# Antibody Fv substitutions against a Mycobacterium PASTA domain-containing protein

Target, a PASTA domain-containing protein from Mycobacterium: MPDLIGQNAGPVEDRLKGLGITNIELSSANPEYKSVWVASNWTVVSTDPPPGCSINAHHQVVVYVTK

Starting Fv, numbered sequentially along each chain: VH: EVKLQESGGGLVQPGGSLKLSCATSGFTFSDYSMYWVRQTPEKRLEWVAYISEEEGSTYYPDTVKGRFTISRDNAKNTLYLQMSRLKSEDTAMYYCARGNKKKGLEYWGQGTTVTVSS VL: DIVLTQSPSSLSASLGDTITITCHASQNIYILLSWYQQKPGNIPKLLIYKASNLDTGVPSRFSGSGSGTGFTLTISSLQPEDIATYYCQQYLTYPRTFGGGTKLEIK

Backbone model:
Amino acid sequence: MPDLIGQNAGPVEDRLKGLGITNIELSSANPEYKSVWVASNWTVVSTDPPPGCSINAHHQVVVYVTK
Amino acid sequence: EVKLQESGGGLVQPGGSLKLSCATSGFTFSDYSMYWVRQTPEKRLEWVAYISEEEGSTYYPDTVKGRFTISRDNAKNTLYLQMSRLKSEDTAMYYCARGNKKKGLEYWGQGTTVTVSS
Amino acid sequence: DIVLTQSPSSLSASLGDTITITCHASQNIYILLSWYQQKPGNIPKLLIYKASNLDTGVPSRFSGSGSGTGFTLTISSLQPEDIATYYCQQYLTYPRTFGGGTKLEIK
Repeated sequence: MPDLIGQNAGPVEDRLKGLGITNIELSSANPEYKSVWVASNWTVVSTDPPPGCSINAHHQVVVYVTK
Repeated sequence: EVKLQESGGGLVQPGGSLKLSCATSGFTFSDYSMYWVRQTPEKRLEWVAYISEEEGSTYYPDTVKGRFTISRDNAKNTLYLQMSRLKSEDTAMYYCARGNKKKGLEYWGQGTTVTVSS
Repeated sequence: DIVLTQSPSSLSASLGDTITITCHASQNIYILLSWYQQKPGNIPKLLIYKASNLDTGVPSRFSGSGSGTGFTLTISSLQPEDIATYYCQQYLTYPRTFGGGTKLEIK
């Protein structure tokens, strides 16, 4: 699992897909917004699994983002 | 029905070792990250170990790092916690828990008690 | 490590009351906070995630709010089954940390 924290969320899905990950969810960590519509407006604040963890192509990756 | 059941707790002297087990059923065990969380006699909750899905990465807080080892046997649907060099402050009820990446610790076992006393 | 400080440590209230419990984080955790309920003699149960989202099956009299460093759990129309200790927990980073708990009693 790469360290995405602090990065712009726009390219994050493509970067993870490039590693073979297909089950990716961007989740808003901003109380004003329930959904992430335009990812390039958002910044990564946390991931599950955390950075450095082994990841499998079918397992879920949740990327918490804020703006 | 998701079920988690811990076992292997008991009374142990300081410096001793103990291995806890968490038997699971009702879900595909290898697909889930798992946790050990302990509750002290003062009722405080402390996270003590994390293991990712499959045969994945492990994380520990500094309080147990180097003394505790989380592991999993996916063929047996069982989670383990190997505890070594036990101290009196390790006295607690130990829970296993199944993680949900979107929510937190959705399912908890019944716990097993570890008492470290001379 | 992110320290979560709960207030009050204990609380006594009457049936039908509305009560609030606070959780303060030592640093910004955005909304990455969960609330757990532990009834006497029972295991912890997830109530709320992302500060305000009720888990499946949690009664609507429970609600959560807050962001950044300040969070509240509110229980309205207090019922006998709400006797429990309530814990907040942050999941922004490792180590995962819990608040010290708030023990709720019905007088």

All structures and binding effects described here were computed and should not be taken as experimental results.

## Heavy-chain S52->G, light-chain N53->D

Computed binding stayed level with heavy-chain S52->G and light-chain N53->D, and neither was kept. S52, in CDR-H2, had only grazed target C53 and S54, and glycine made no lasting contact. Position 53, in CDR-L2, had no steady partner either way.

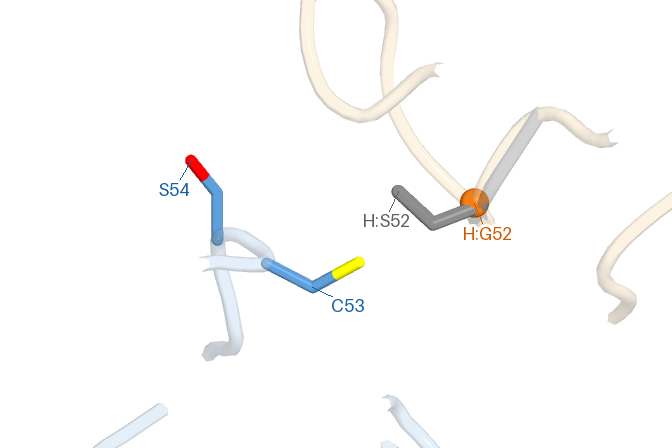
Heavy-chain S52->G near target C53 and S54, with the old side chain gray, the new one orange and the target's residues blue. Here and below, any dashes link polar atoms that lie close in one sampled model; some don't hold up in repeat predictions, and the text doesn't count them.

## Heavy-chain K101->L, light-chain Y94->K

Heavy-chain K101->L with light-chain Y94->K gave a large predicted loss. In CDR-H3, K101 had lain against target D48, P49, Q60 and V62 and hydrogen-bonded to the Q60 backbone, which a leucine side chain cannot do. Y94, in CDR-L3, had covered target P50. The discarded mutant could not be placed reliably on the target, leaving the cause unresolved.

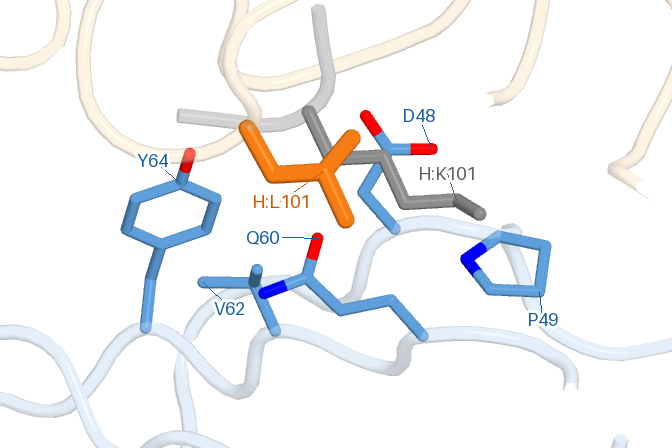
Heavy-chain K101->L with target D48, P49, Q60, V62 and Y64.

## Heavy-chain Y59->R, light-chain S52->D

The mutant with heavy-chain Y59->R and light-chain S52->D was predicted to bind more tightly and became the parent sequence. In CDR-H2, arginine preserved tyrosine's packing on target P50 and its hydrogen bond to the P51 backbone. In CDR-L2, aspartate gave a previously idle position a salt bridge to target K34. Either substitution could have contributed.

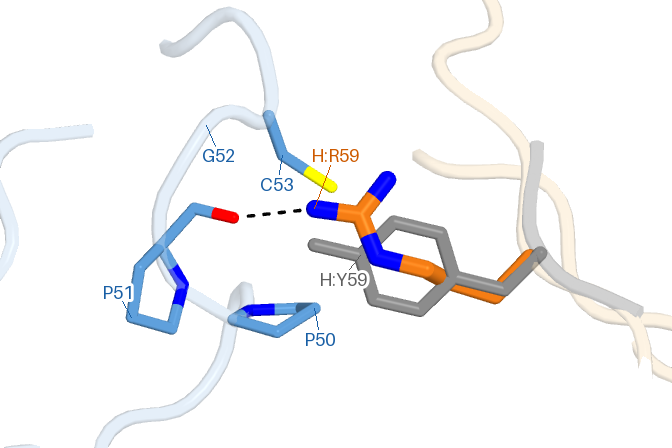
Heavy-chain Y59->R beside target P50, P51, G52 and C53.

## Heavy-chain K101->R

Computed binding went down sharply with heavy-chain K101->R, so lysine stayed. Arginine retained the hydrogen bonds to target Q60 and Y64 and even added a salt bridge to D48. The contacts did not explain the loss, though the broader guanidinium group may have fitted this site poorly.

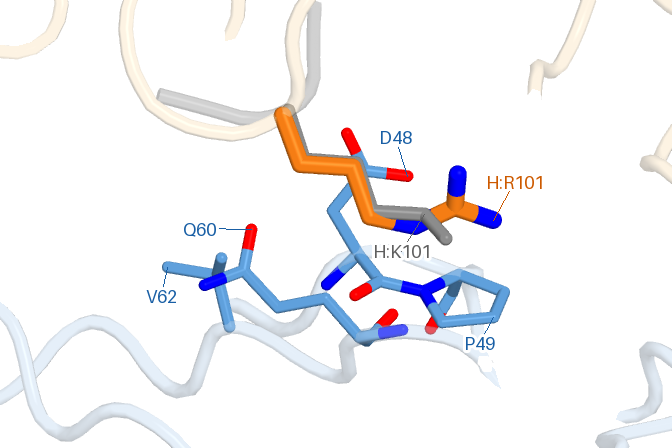
Heavy-chain K101->R among target D48, P49, Q60 and V62.

## Heavy-chain S57->N, R59->K, K102->R; light-chain Y94->N

Heavy-chain S57->N, R59->K and K102->R with light-chain Y94->N were predicted to be very damaging and were dropped. The heavy-chain replacements preserved their contacts, including the salt bridge from position 102 to target E25. N94, however, scarcely reached target P50, so losing the aromatic ring was one plausible cause. Elsewhere, light-chain R96 gained a salt bridge to target D48, and heavy-chain D31 lost its hydrogen bond to target H59.

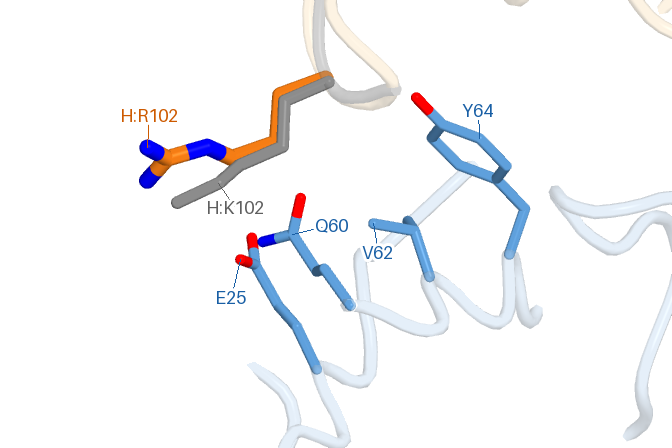
Heavy-chain K102->R with target E25, Q60, V62 and Y64.

## Heavy-chain E54->S, E55->D, R59->Y; light-chain D52->S

A predicted loss followed heavy-chain E54->S, E55->D and R59->Y with light-chain D52->S, and the parent sequence stood. Position 54 traded packing on target N56 and H59 for a hydrogen bond to the target S54 backbone, while the shorter D55 lost touch with that serine. The other two substitutions reversed the earlier pair, removing the salt bridge to target K34.

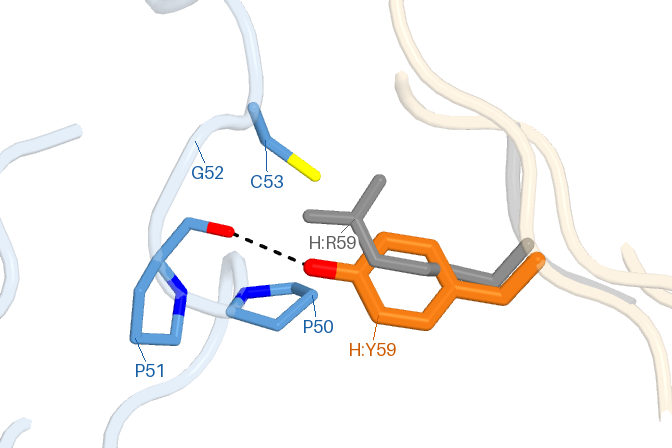
Heavy-chain R59->Y beside target P50, P51, G52 and C53.

## Heavy-chain S52->T

Heavy-chain S52->T was predicted to be advantageous and entered the parent sequence. Serine had only brushed target S54, whereas threonine rested against C53. Its extra methyl group probably filled a small gap, and the predicted gain came despite heavy-chain D31 losing its hydrogen bond to target H59.

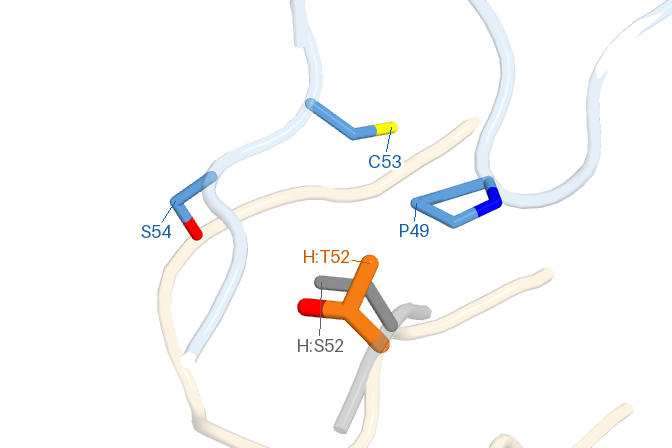
Heavy-chain S52->T near target P49, C53 and S54.

## Heavy-chain K101->P

With heavy-chain K101->P, the Fv was predicted to bind far more weakly, and lysine was retained. Proline still touched target D48 and V62 and kept the main-chain hydrogen bond to Y64, but lost all contact with Q60. Together with the arginine result, this suggested that the site needed lysine's particular reach and shape.

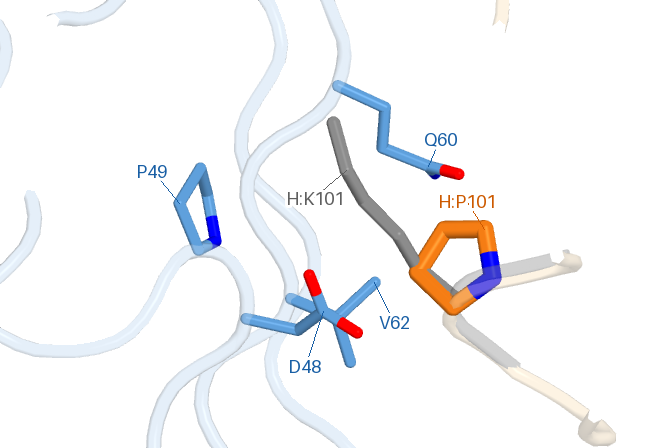
Heavy-chain K101->P among target D48, P49, Q60 and V62.

## Heavy-chain E54->R

Heavy-chain E54->R was predicted to be tolerated, without benefit, and was not adopted. Arginine reached target H58 as well as H59. Nearby, heavy-chain Y50, T52 and E53 gained contacts with target D48, P49 and H59, respectively, while heavy-chain S30 and S57 lost hydrogen bonds. These shifts may have cancelled out.

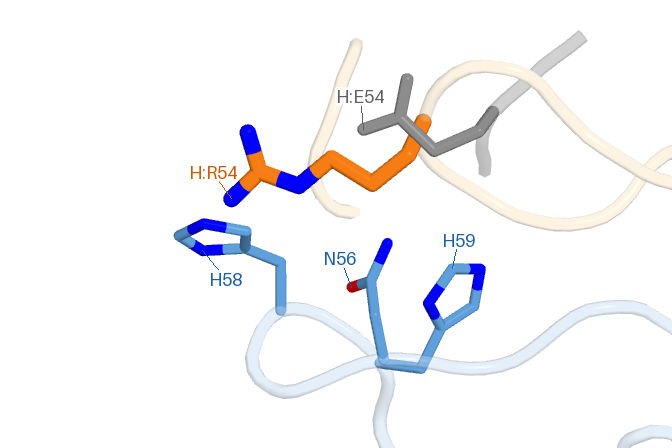
Heavy-chain E54->R with target N56, H58 and H59.

## Heavy-chain E53->S, light-chain I31->F

Pairing heavy-chain E53->S with light-chain I31->F sent computed binding steeply down, and both were discarded. E53 had leaned on target H59, and I31, in CDR-L1, on target A29 and P31. Serine may have been too short or phenylalanine too bulky, but no dependable model of the complex emerged to tell.

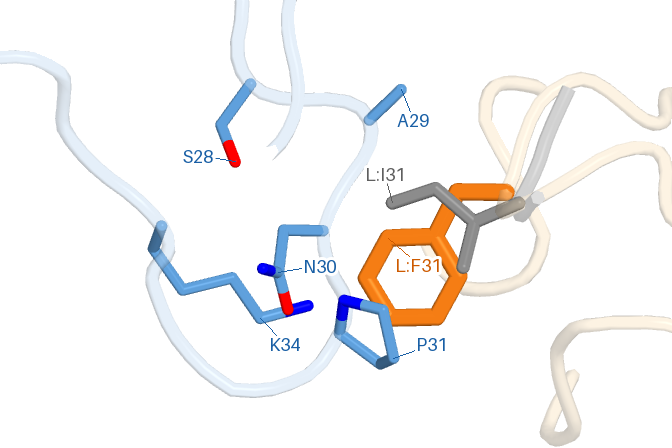
Light-chain I31->F beside target S28, A29, N30, P31 and K34.

## Heavy-chain K102->L

Predicted binding was essentially unchanged by heavy-chain K102->L, which was not carried forward. Leucine gave up the salt bridge to target E25 but packed against both E25 and V62. Nonpolar contact apparently could stand in for the charge pair at this CDR-H3 position.

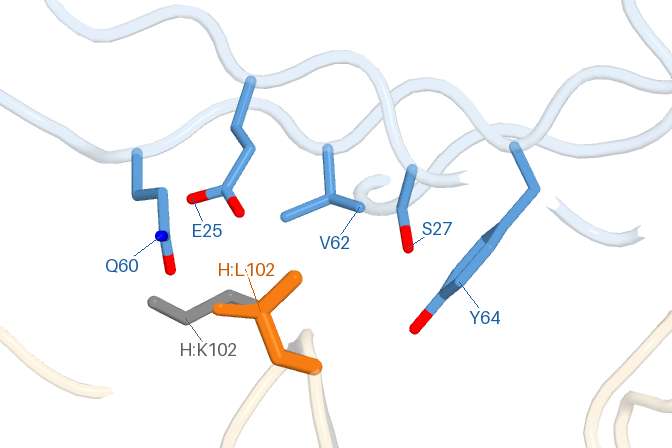
Heavy-chain K102->L with target E25, S27, Q60, V62 and Y64.

## Heavy-chain S33->T, E54->R; light-chain I31->G, Y94->F

Heavy-chain S33->T and E54->R with light-chain I31->G and Y94->F brought a predicted gain and formed the new parent sequence. G31 exchanged side-chain packing for a hydrogen bond between its backbone and that of target A29, perhaps because glycine let the loop approach more closely. F94 still covered target P50, and position 33 remained without a steady contact. R54 reproduced the shifts seen when it was tested alone with no effect, so the benefit probably involved the other substitutions.

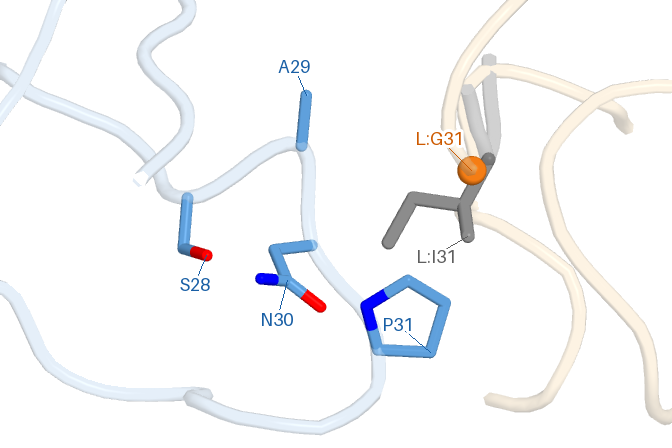
Light-chain I31->G beside target S28, A29, N30 and P31.

## Heavy-chain Y50->R, K102->T; light-chain Y30->V, R96->K

A large predicted loss ruled out heavy-chain Y50->R and K102->T with light-chain Y30->V and R96->K. R50 formed a salt bridge to target D48 but gave up tyrosine's packing on P50, and K96 preserved its own bridge to D48. T102 no longer reached target E25, nor V30 target T66. Losing several packing contacts together may have outweighed the added charge pair.

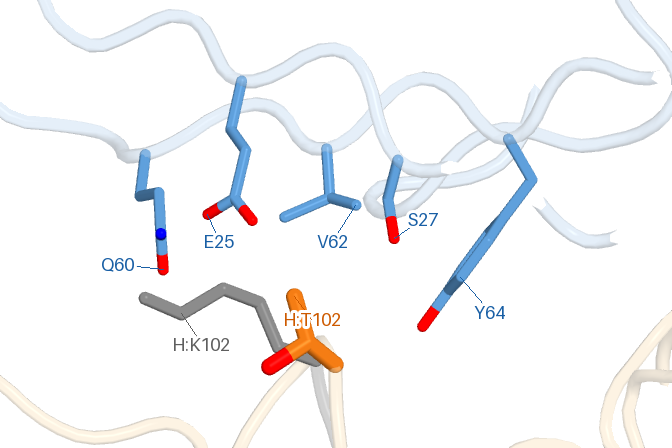
Heavy-chain K102->T with target E25, S27, Q60, V62 and Y64.

## Heavy-chain R59->Y

On its own, heavy-chain R59->Y was predicted to be damaging, so arginine remained. Tyrosine kept the contacts with target P50 and P51 and added one with C53, leaving the loss unexplained by the contacts. The result did suggest that arginine had contributed when it arrived alongside light-chain D52.

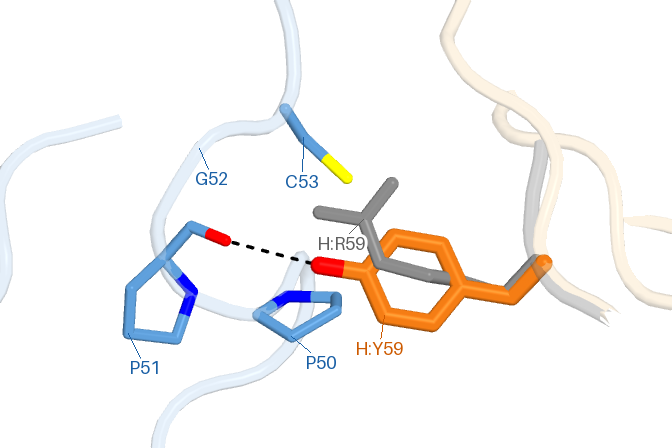
Heavy-chain R59->Y beside target P50, P51, G52 and C53.

## Heavy-chain E53->Y

Computed binding fell a long way with heavy-chain E53->Y, which was rejected. The ring added packing on target P49 and I55, but the main-chain hydrogen bond to H59 disappeared. Heavy-chain K101 also lost its bond to target Q60, and heavy-chain R54 its contact with target H58. The bulkier residue seemed to have disturbed its neighbors.

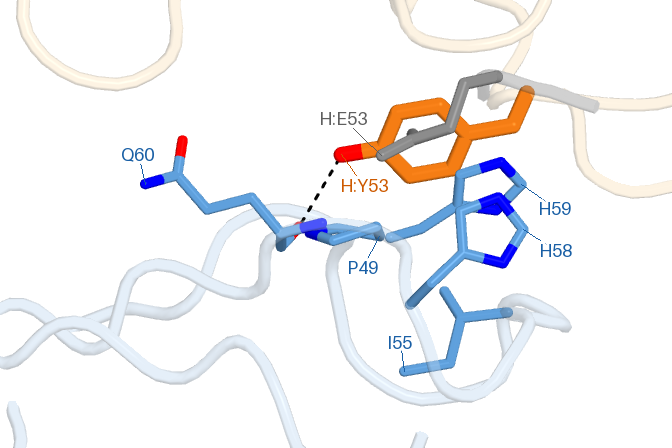
Heavy-chain E53->Y among target P49, I55, H58, H59 and Q60.

## Light-chain L32->E

The light-chain L32->E mutant was predicted to bind much more weakly and was set aside. Glutamate sat against target A29 and Y64 as leucine had, probably burying a charge on a largely nonpolar patch. Light-chain Y91 lost its packing on target Y64, and heavy-chain contacts with target H59 and Q60 also loosened.

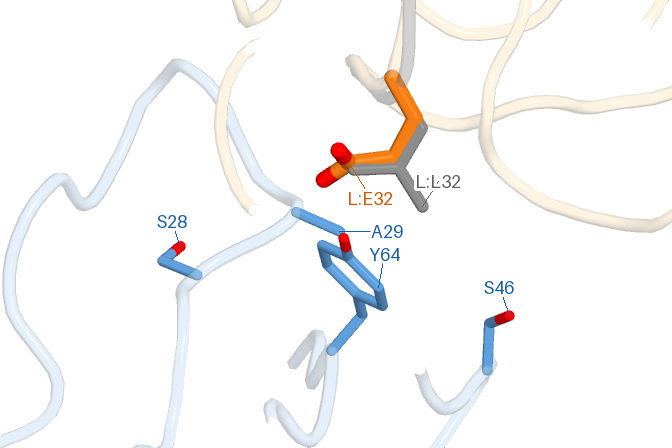
Light-chain L32->E with target S28, A29, S46 and Y64.

## Light-chain N53->S

Light-chain N53->S made no appreciable difference to computed binding and was not kept. Both small polar residues merely skimmed target K34, consistent with a position at the rim of the interface.

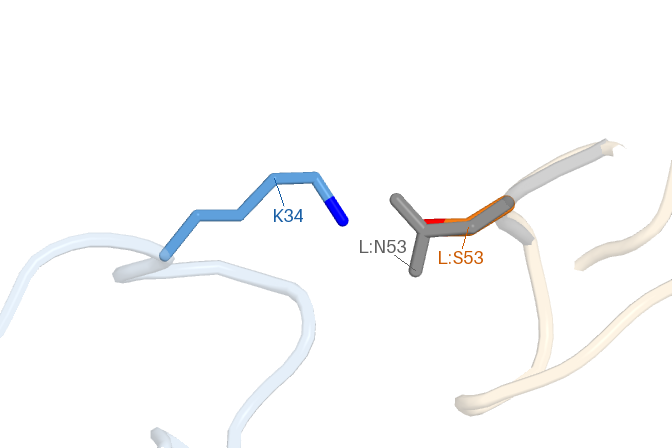
Light-chain N53->S near target K34.

## Heavy-chain R54->K; light-chain K50->R, D52->G, N53->D

Computed binding went down with heavy-chain R54->K and light-chain K50->R, D52->G and N53->D, leaving the parent sequence in place. K54 preserved the contacts with target H58 and H59, and D53 took over the salt bridge to target K34 from position 52. R50 gained hydrogen bonds to the backbone of target N30 and Y33 but lost contact with S27 and Y64. It also brought its positive charge close to target K34, a possible source of repulsion.

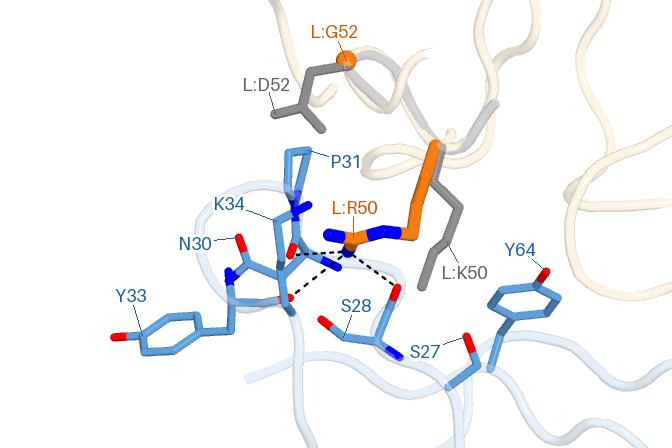
Light-chain K50->R and D52->G with target S27, S28, N30, P31, Y33, K34 and Y64.

## The resulting design and the target's preferences

The best design carried heavy-chain S33->T, S52->T, E54->R and Y59->R, and light-chain I31->G, S52->D and Y94->F. It was predicted to bind far more tightly than the starting Fv, with a confidently modelled interface.

Final sequence: VH: EVKLQESGGGLVQPGGSLKLSCATSGFTFSDYTMYWVRQTPEKRLEWVAYITEREGSTRYPDTVKGRFTISRDNAKNTLYLQMSRLKSEDTAMYYCARGNKKKGLEYWGQGTTVTVSS VL: DIVLTQSPSSLSASLGDTITITCHASQNIYGLLSWYQQKPGNIPKLLIYKADNLDTGVPSRFSGSGSGTGFTLTISSLQPEDIATYYCQQYLTFPRTFGGGTKLEIK

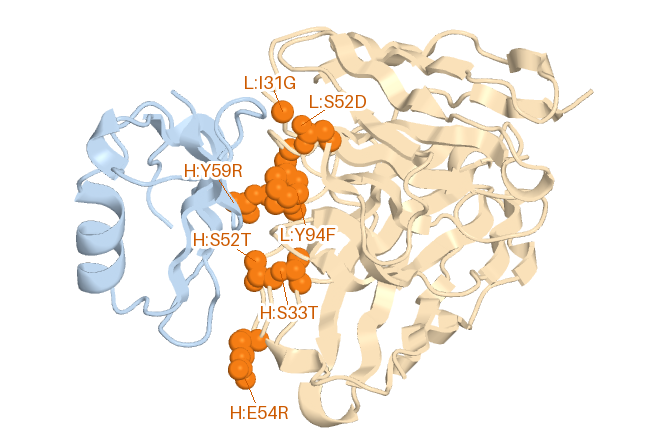
The final complex, with the target pale blue, the Fv pale orange and side chains that differ from the start as orange spheres.

On the heavy chain, the predictions favored lysine at 101, lying across target D48 and V62 and bonding to the Q60 backbone. They also favored threonine at 52, glutamate at 53 and arginine at 59, along the target stretch from P49 to Q60. Position 54 accepted either charge, and 102 accepted lysine or leucine.

On the light chain, they favored nonpolar leucine at 32 against target A29 and Y64. Less certain, because they were only changed in combination, were glycine at 31, lysine at 50, aspartate at 52 facing target K34, and an aromatic ring at 94 over target P50. The same caution applied to the tyrosines at light-chain 30 and heavy-chain 50.

The predictions argued against replacing heavy-chain K101, even with arginine, placing a bulky ring at heavy-chain 53, or introducing a negative charge at light-chain 32. Extra contacts or salt bridges did not by themselves ensure a predicted gain.